User: The target is a bacterial ABM domain-containing protein: MGRPLSFTVRRHPTRCARLEVNVISRQWRGLARPDQAQNYVKHLRTETFPALRTLPGFVSASILSRRLGNGIEFLIVTQWDSLEAIARFAGADLEAAVVPPESAAMMIEYDRRVRHFEVIE

The starting binder is a nanobody: EVQVVESGGGLVQPGGSLRLSCAASGFTAGSAIALIAWYRQAPGNQHERVAIISISGEASYRDSVKGRFTISRDNAKNTGYLQMNSLKSEDTAVYYCATYLGPDGGPGELYDYWGQGTQVTVSS

Modelled complex:
Amino acid sequence: MGRPLSFTVRRHPTRCARLEVNVISRQWRGLARPDQAQNYVKHLRTETFPALRTLPGFVSASILSRRLGNGIEFLIVTQWDSLEAIARFAGADLEAAVVPPESAAMMIEYDRRVRHFEVIE
Amino acid sequence: EVQVVESGGGLVQPGGSLRLSCAASGFTAGSAIALIAWYRQAPGNQHERVAIISISGEASYRDSVKGRFTISRDNAKNTGYLQMNSLKSEDTAVYYCATYLGPDGGPGELYDYWGQGTQVTVSS
């Protein structure tokens, strides 16, 4: 006979067990149109990253870029303390990319799927 | 109503194996099990996470069980499994399955549902 928990998320008393949990790196790649690259960075800085910083379990974000062909390739790296934190952000399919339509419109091409990596060091 | 039921616990000698199952049912349409996790608790100790697996098969393990335990899931059956090999007396605990639900397709709240636990005892 199981007792269902409420729909509100309540963590069990495992707070001190976090010593063996590694940070998880979530990585997304997009190739931006050159005339939109600065708008994309502004969107990340003013909308996306401020929203991420409010999420429990979010650690940090980095914007990496390089010129690639006829565009600017971005690698957006976010760090999370758990798969649960990522699921709250990305939904049940954790590997689905979260790409707002305005960001998608700035891209020549971009990943619809992301990869997660356990940070070893 | 959501139900989570563990099975497969028992008494085993050191070096033995057990396979735990976690059957989940009663979820509404539009919800998916984002994560299935196994926790354990020995008397006098805090709960500790043993392993977790995402809907796409990404898995993470507590260091003390890496190489000995394998988590898996069958998404069609909403069932998770923990294969425990090379069991040690330190693995003795009640094992709990937790399932984490979220909405399909994007951000949303994540709800956790827990079973009542299954006892694993490793004793010579």
């Amino acid at each position: 006979m199981g007792r269902p928990l409420s729909f509100t998320v309540r963590r069990h008393p495992t707070r001190c067990a976090r010593l063996e949990v590694n940070v998880i790196s979530r990585q997304w790649r997009g190739l931006a149109r050159p005339d939109q690259a600065q708008n994309y960075v502004k969107h990340l800085r003013t909308e996306t990253f401020p929203a991420l910083r409010t999420l429990p379990g979010f650690v940090s974000a980095s914007i990496l870029s390089r010129r690639l062909g006829n565009g600017i390739e971005f690698l957006i790296v976010t760090q999370w303390d758990s798969l649960e934190a990522i699921a709250r952000f990305a939904g049940a399919d954790l590997e689905a990319a979260v790409v707002p339509p305005e960001s998608a419109a700035m891209m020549i091409e971009y990943d619809r799927r992301v990869r997660h990596f356990e940070v070893i060091e | 109503e959501v139900q989570v039921v563990e099975s497969g616990g028992g008494l085993v000698q050191p070096g033995g194996s057990l396979r735990l199952s976690c059957a989940a049912s009663g979820f509404t349409a539009g919800s998916a099990i984002a994560l299935i996790a196994w926790y354990r608790q020995a008397p006098g100790n805090q709960h500790e996470r043993v392993a977790i697996i995402s809907i796409s098969g990404e898995a993470s393990y507590r260091d003390s069980v890496k190489g000995r335990f394998t988590i898996s899931r069958d998404n069609a059956k909403n069932t998770g499994y923990l294969q425990m090999n090379s069991l040690k007396s330190e693995d003795t605990a009640v094992y709990y399955c937790a399932t984490y639900l979220g909405p399909d397709g994007g951000p949303g709240e994540l709800y956790d549902y827990w079973g009542q636990g299954t006892q694993v005892t490793v004793s010579s």

How does it sit on the target?

Expert: All structures and binding outcomes here are computed, not measured. Numbering runs sequentially along each chain, without an antibody scheme.

The binder's CDR1 and CDR3 loops cover the target's helical stretch from Leu83 to Ala90 and the loop that follows. CDR2 reaches target Leu94 and His116, while framework Arg49 and Arg62 form salt bridges with target Glu84 and Glu20. This design is the first reference, the running best against which a variant is compared.

User: What happens with binder Thr28 to Ser, Asp104 to Glu and Tyr111 to Phe?

Expert: Predicted binding is greatly reduced. Thr28 has no stable contact, while Asp104 and Tyr111 only graze target Ala92 and Val9, yet the variant cannot be placed reliably. These sparse contacts do not explain the loss.

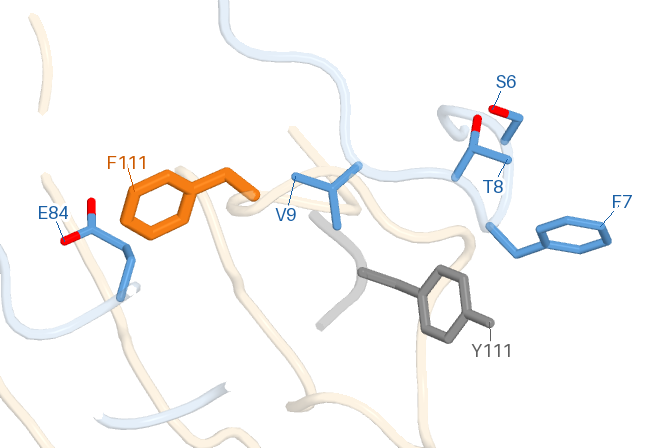
Tyr111 to Phe, overlaid on the reference pose, with the old side chain gray, the new one orange and target residues, including Val9 and Glu84, blue. Here and below, any dashes link polar atoms that lie close in one sampled model; the text follows the consensus of the predictions, so the two can differ.

User: And Asp112 to Ile, in CDR3?

Expert: This variant is predicted to bind far worse. Asp112 lightly touches target Thr8, Val9, Arg10 and His12, and with isoleucine no dependable pose emerges. An acidic side chain may suit the neighbourhood of Arg10 better than a hydrophobic one.

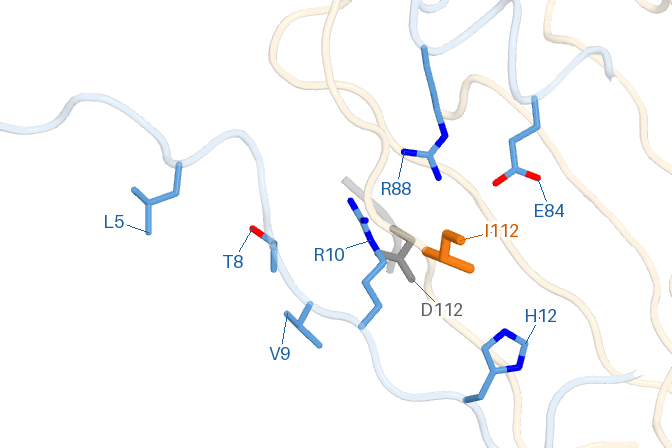
Asp112 to Ile beside target Thr8, Val9, Arg10 and His12.

User: What about Ser56 to Ala with Asp112 to Gly?

Expert: Predicted binding is again sharply reduced, and the binder's placement becomes uncertain. Ser56 only brushes target Glu95 in the reference. Losing the acid at 112 is a plausible cause, though the two replacements are not separated.

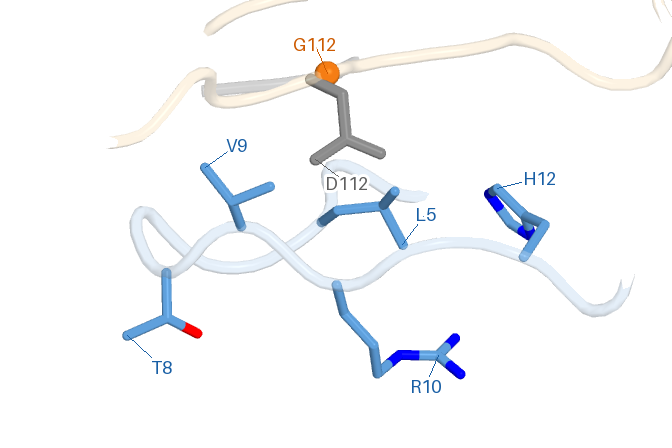
Asp112 to Gly, overlaid on the reference pose, near target Val9, Arg10 and His12.

User: What do Ala32 to Trp, Pro103 to Val and Gly108 to Asp do?

Expert: Together they greatly reduce predicted binding. In the reference, Ala32 grazes target Ala92, while Pro103 and Gly108 make backbone hydrogen bonds with target Ala92 and Arg88. The variant has no reliable placement. Replacing proline and glycine may distort CDR3, or tryptophan may be too bulky.

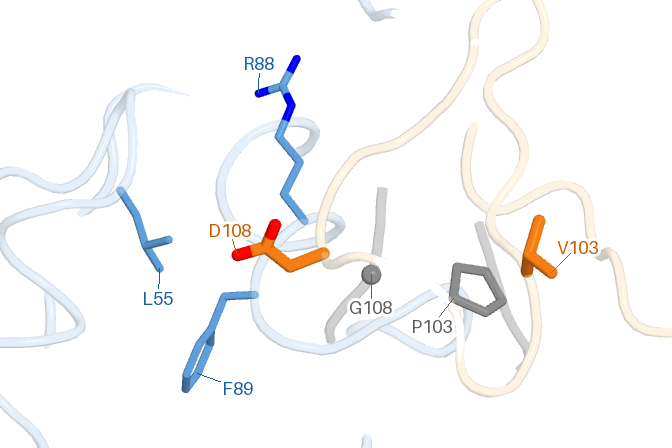
Gly108 to Asp and Pro103 to Val, overlaid on the reference pose, with target Arg88 and Phe89.

User: How does Ser60 to Leu fare?

Expert: It improves predicted binding. In CDR2, serine scarcely reaches target Glu118, whereas leucine rests against Ile24, Leu83 and Glu118 as the pose adjusts. The larger nonpolar side chain probably covers a hydrophobic patch that serine leaves open. This variant becomes the reference.

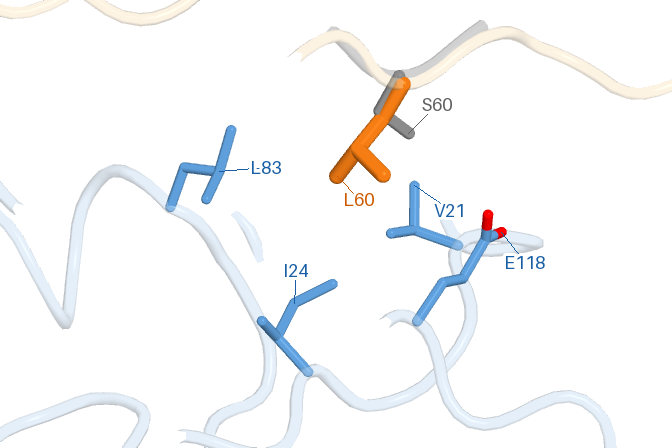
Ser60 to Leu beside target Ile24, Leu83 and Glu118.

User: What about Asp112 to Glu?

Expert: Predicted binding is essentially unchanged, so aspartate stays. Asp112 has no lasting contact in the current reference, and glutamate, in a shifted pose, only skims target Arg3 and Phe7 through Arg10. This tolerance fits the idea that charge matters more here than close packing.

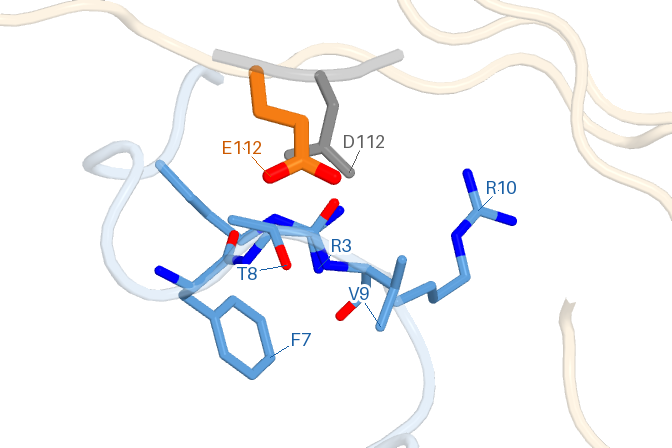
Asp112 to Glu near target Arg3, Phe7 and Arg10.

User: And Leu60 to Ala?

Expert: The variant is predicted to bind much worse. Alanine loses the contacts with target Ile24, Leu83 and Glu118, and the binder moves. Being nonpolar is apparently not enough: the side chain must also be long enough to reach the patch.

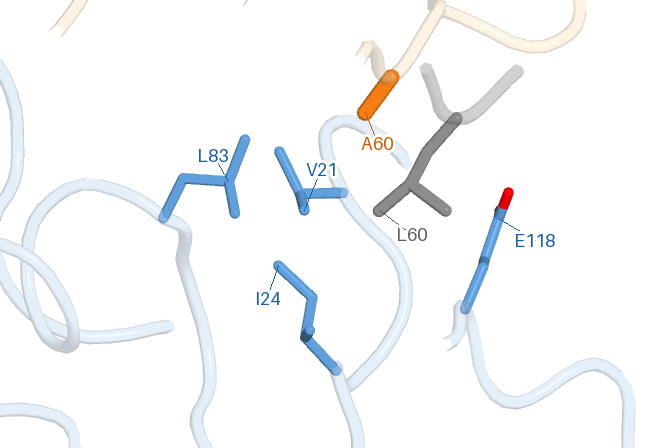
Leu60 to Ala beside target Ile24, Leu83 and Glu118.

User: What does Glu58 to Thr do?

Expert: Predicted binding is improved. Glu58 lies against target His116 and hydrogen-bonds to it, but also sits near the negatively charged target Glu95. Threonine gives up His116 and hydrogen-bonds to Glu95, as does binder Ser54 in the adjusted pose. Relieving the repulsion between two acids probably outweighs the lost contact. Thr58 is carried forward.

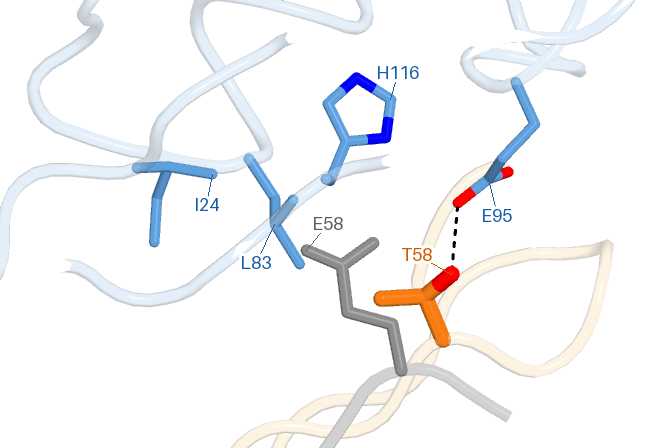
Glu58 to Thr beside target Glu95 and His116.

User: How about Ala34 to His, in CDR1?

Expert: This one is predicted to bind worse. Alanine rests on target Ala92, and histidine reaches Gly91 as well. However, the pose changes, breaking the hydrogen bonds from binder Ser54 to target Glu95 and from binder Pro103 to target Ala92. Binder Asp63 also approaches the like-charged target Glu118. The ring seems too large to fit without disturbing other contacts.

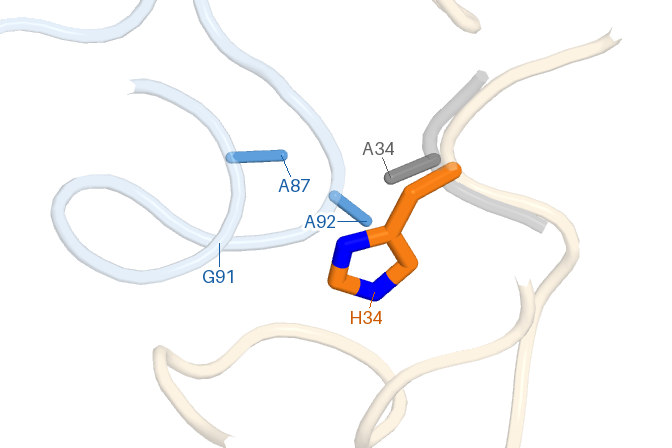
Ala34 to His beside target Ala87, Gly91 and Ala92.

User: What happens with Ala32 to Val and Ile55 to Leu?

Expert: The pair improves predicted binding. Valine settles against target Ala92, which alanine only grazes, and leucine keeps isoleucine's contact with target Asp93. Binder Pro103 gains contact with target Gly91, while Ser56 loses its packing against target Glu95. A closer fit around this loop is a likely reason, though neither replacement can be credited alone. Both enter the reference.

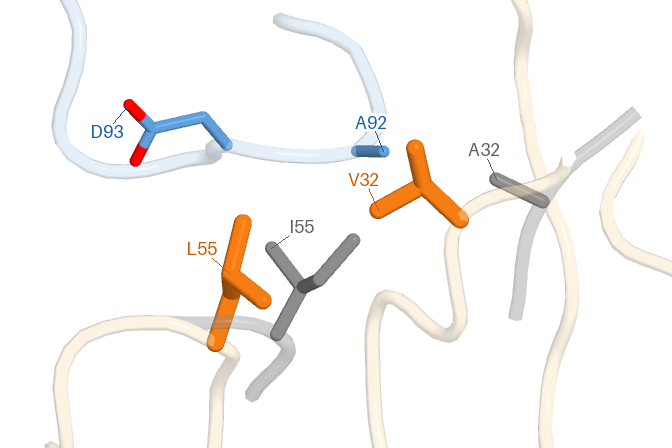
Ile55 to Leu and Ala32 to Val beside target Ala92 and Asp93.

User: And Ser56 to Arg, Thr58 to Phe and Gly102 to Gln?

Expert: This variant is predicted to bind better and becomes the reference. Ser56 and Thr58 both hydrogen-bond to target Glu95 beforehand. Arg56 instead forms a salt bridge with target Asp93, despite lying near target Arg113, and Phe58 lies against target Ile24, Leu83, His116 and Phe117. Where glycine hardly touches the target, Gln102 hydrogen-bonds to the backbone of Ala87 and Ala92.

As the binder resettles, Ser54 loses its bond to target Glu95, and the backbone bond to target Ala92 passes from Pro103 to Gly105. The new contacts apparently more than repay the lost ones, but each replacement's share is unknown.

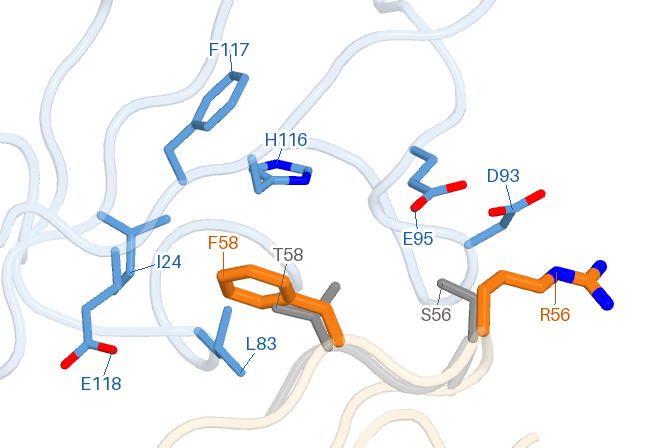
Thr58 to Phe and Ser56 to Arg with target Ile24, Leu83, Asp93 and His116.

User: What about Ala34 to Ile with Leu35 to Phe?

Expert: Predicted binding is greatly reduced. Position 34 keeps target Ala92 and adds Ala87, while position 35 keeps target Leu83 and Glu84 and adds Ala87 and Leu94. But the pose moves, and binder Ile52, Gln102 and Leu110 lose their packing against target Leu83, Ala87 and Arg88, respectively. The extra bulk may prop the binder away from the helix.

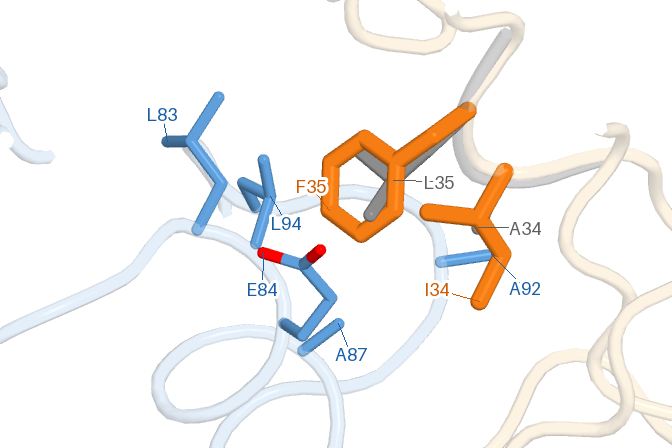
Leu35 to Phe and Ala34 to Ile with target Leu83, Glu84, Ala87 and Ala92.

User: How does Gly106 to Asp fare?

Expert: It leaves predicted binding about the same, and glycine is kept. Either residue only brushes target Gly91. With a shift in pose, binder Pro107 gains target Ala90 while Tyr100 loses target Glu84. This peripheral position seems to have room for aspartate but little to offer it.

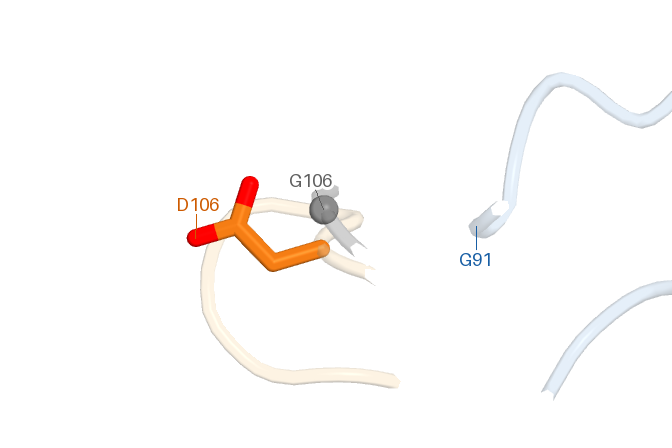
Gly106 to Asp near target Gly91.

User: What do Leu35 to Phe, Ser54 to Leu and Pro103 to Tyr do?

Expert: The combination is predicted to bind far worse. Phe35 adds target Leu94, and Leu54 presses on target Leu83 and Leu94, where serine only grazes the latter. Position 103 has no stable contact either way. The binder shifts, parting Leu55 from target Ala92 and Phe58 from target Leu83 and Phe117. Crowding is again plausible, although Phe35 is not isolated.

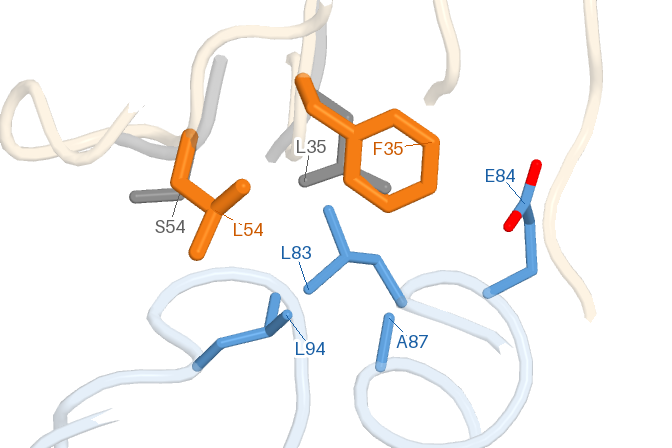
Leu35 to Phe and Ser54 to Leu with target Leu83, Glu84 and Leu94.

User: And Phe58 to Leu?

Expert: Predicted binding is roughly unchanged, so Phe58 stays. In an altered pose, leucine keeps target His116 but loses Ile24, Leu83 and Phe117. The ring's wider contacts therefore seem dispensable, and avoiding a negative charge here may matter more than being aromatic.

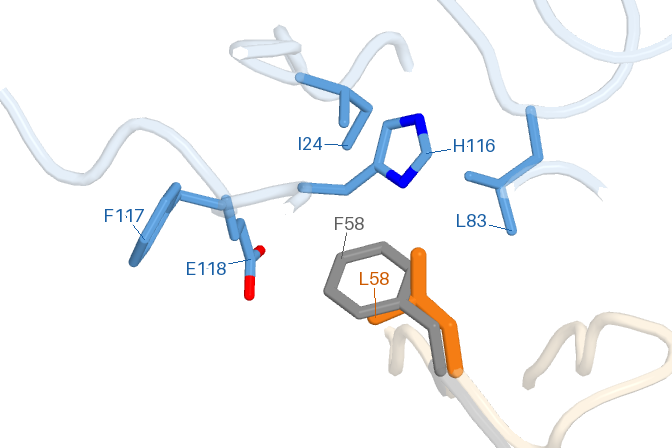
Phe58 to Leu beside target Ile24, Leu83, His116 and Phe117.

User: What happens with Val32 to Trp, Leu35 to Tyr and Leu110 to His?

Expert: Predicted binding is severely reduced. In the reference, Val32 touches target Ala92, Leu35 covers Leu83 and Glu84, and Leu110 lies along Glu84, Ala87 and Arg88. With rings in their place, no trustworthy pose is found. They may overfill the space along the helix and loop, but none can be singled out.

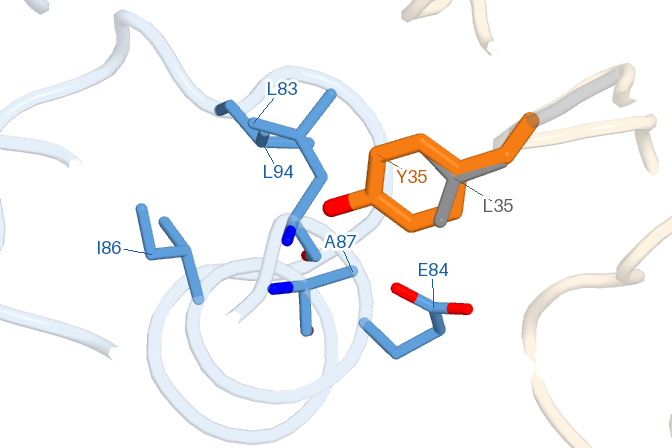
Leu35 to Tyr, overlaid on the reference pose, with target Leu83, Glu84 and Ala87.

User: What about Pro107 to Asn with Leu110 to Thr?

Expert: This variant is predicted to bind much worse. Asparagine loses proline's contacts with target Phe89 and Gly91, and threonine only skims Ala87 and Arg88. The pose changes and Gly105 loses its backbone bond to target Ala92, although Tyr100 gains a hydrogen bond to target Glu84. CDR3 probably needs nonpolar packing at one or both positions.

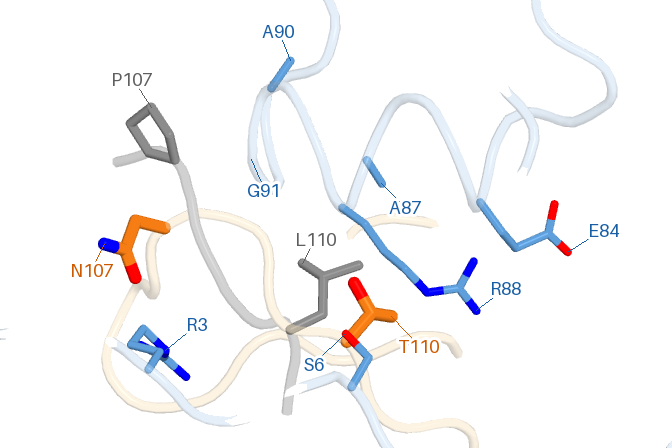
Pro107 to Asn and Leu110 to Thr with target Glu84, Ala87, Arg88 and Gly91.

User: Which design is best overall, and what does this target want from a binder?

Expert: The best carries Ala32 to Val, Ile55 to Leu, Ser56 to Arg, Glu58 to Phe, Ser60 to Leu and Gly102 to Gln. It is predicted to bind far better than the start, with a confidently modelled interface.

Its sequence is: EVQVVESGGGLVQPGGSLRLSCAASGFTAGSVIALIAWYRQAPGNQHERVAIISLRGFALYRDSVKGRFTISRDNAKNTGYLQMNSLKSEDTAVYYCATYLQPDGGPGELYDYWGQGTQVTVSS

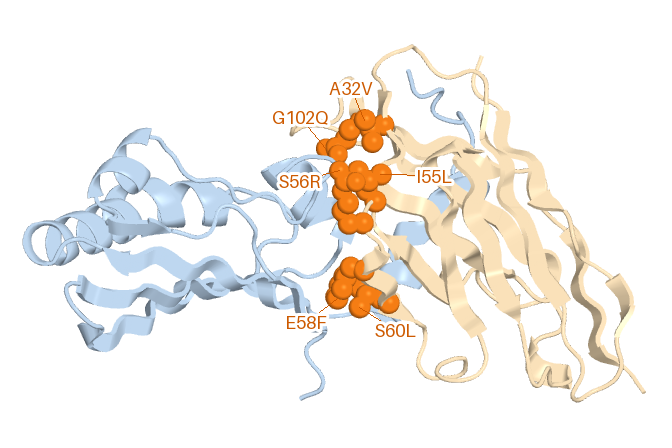
The whole final complex, with the target pale blue, the binder pale orange and side chains that differ from the start as orange spheres.

The predictions favor hydrophobic cover over target Ile24 and Leu83, most clearly from leucine at binder position 60, with phenylalanine or leucine beside it at 58. Along the target's helix and following loop, they favor modest nonpolar side chains: Val32, Ala34, Leu35, Pro107 and Leu110. Around these, binder Arg49, Arg56 and Lys66 pair with target Glu84, Asp93 and Glu118, while Gln102, Gly105 and Gly108 hydrogen-bond to the target's backbone, though none of these polar contacts is tested alone.

The predictions disfavor a short side chain at 60, an acid at 58 near target Glu95, added bulk at 34 and loss of the acid at 112. Combined replacements also argue, less directly, against aromatic rings at 32 and 35 and polar residues at 107 and 110.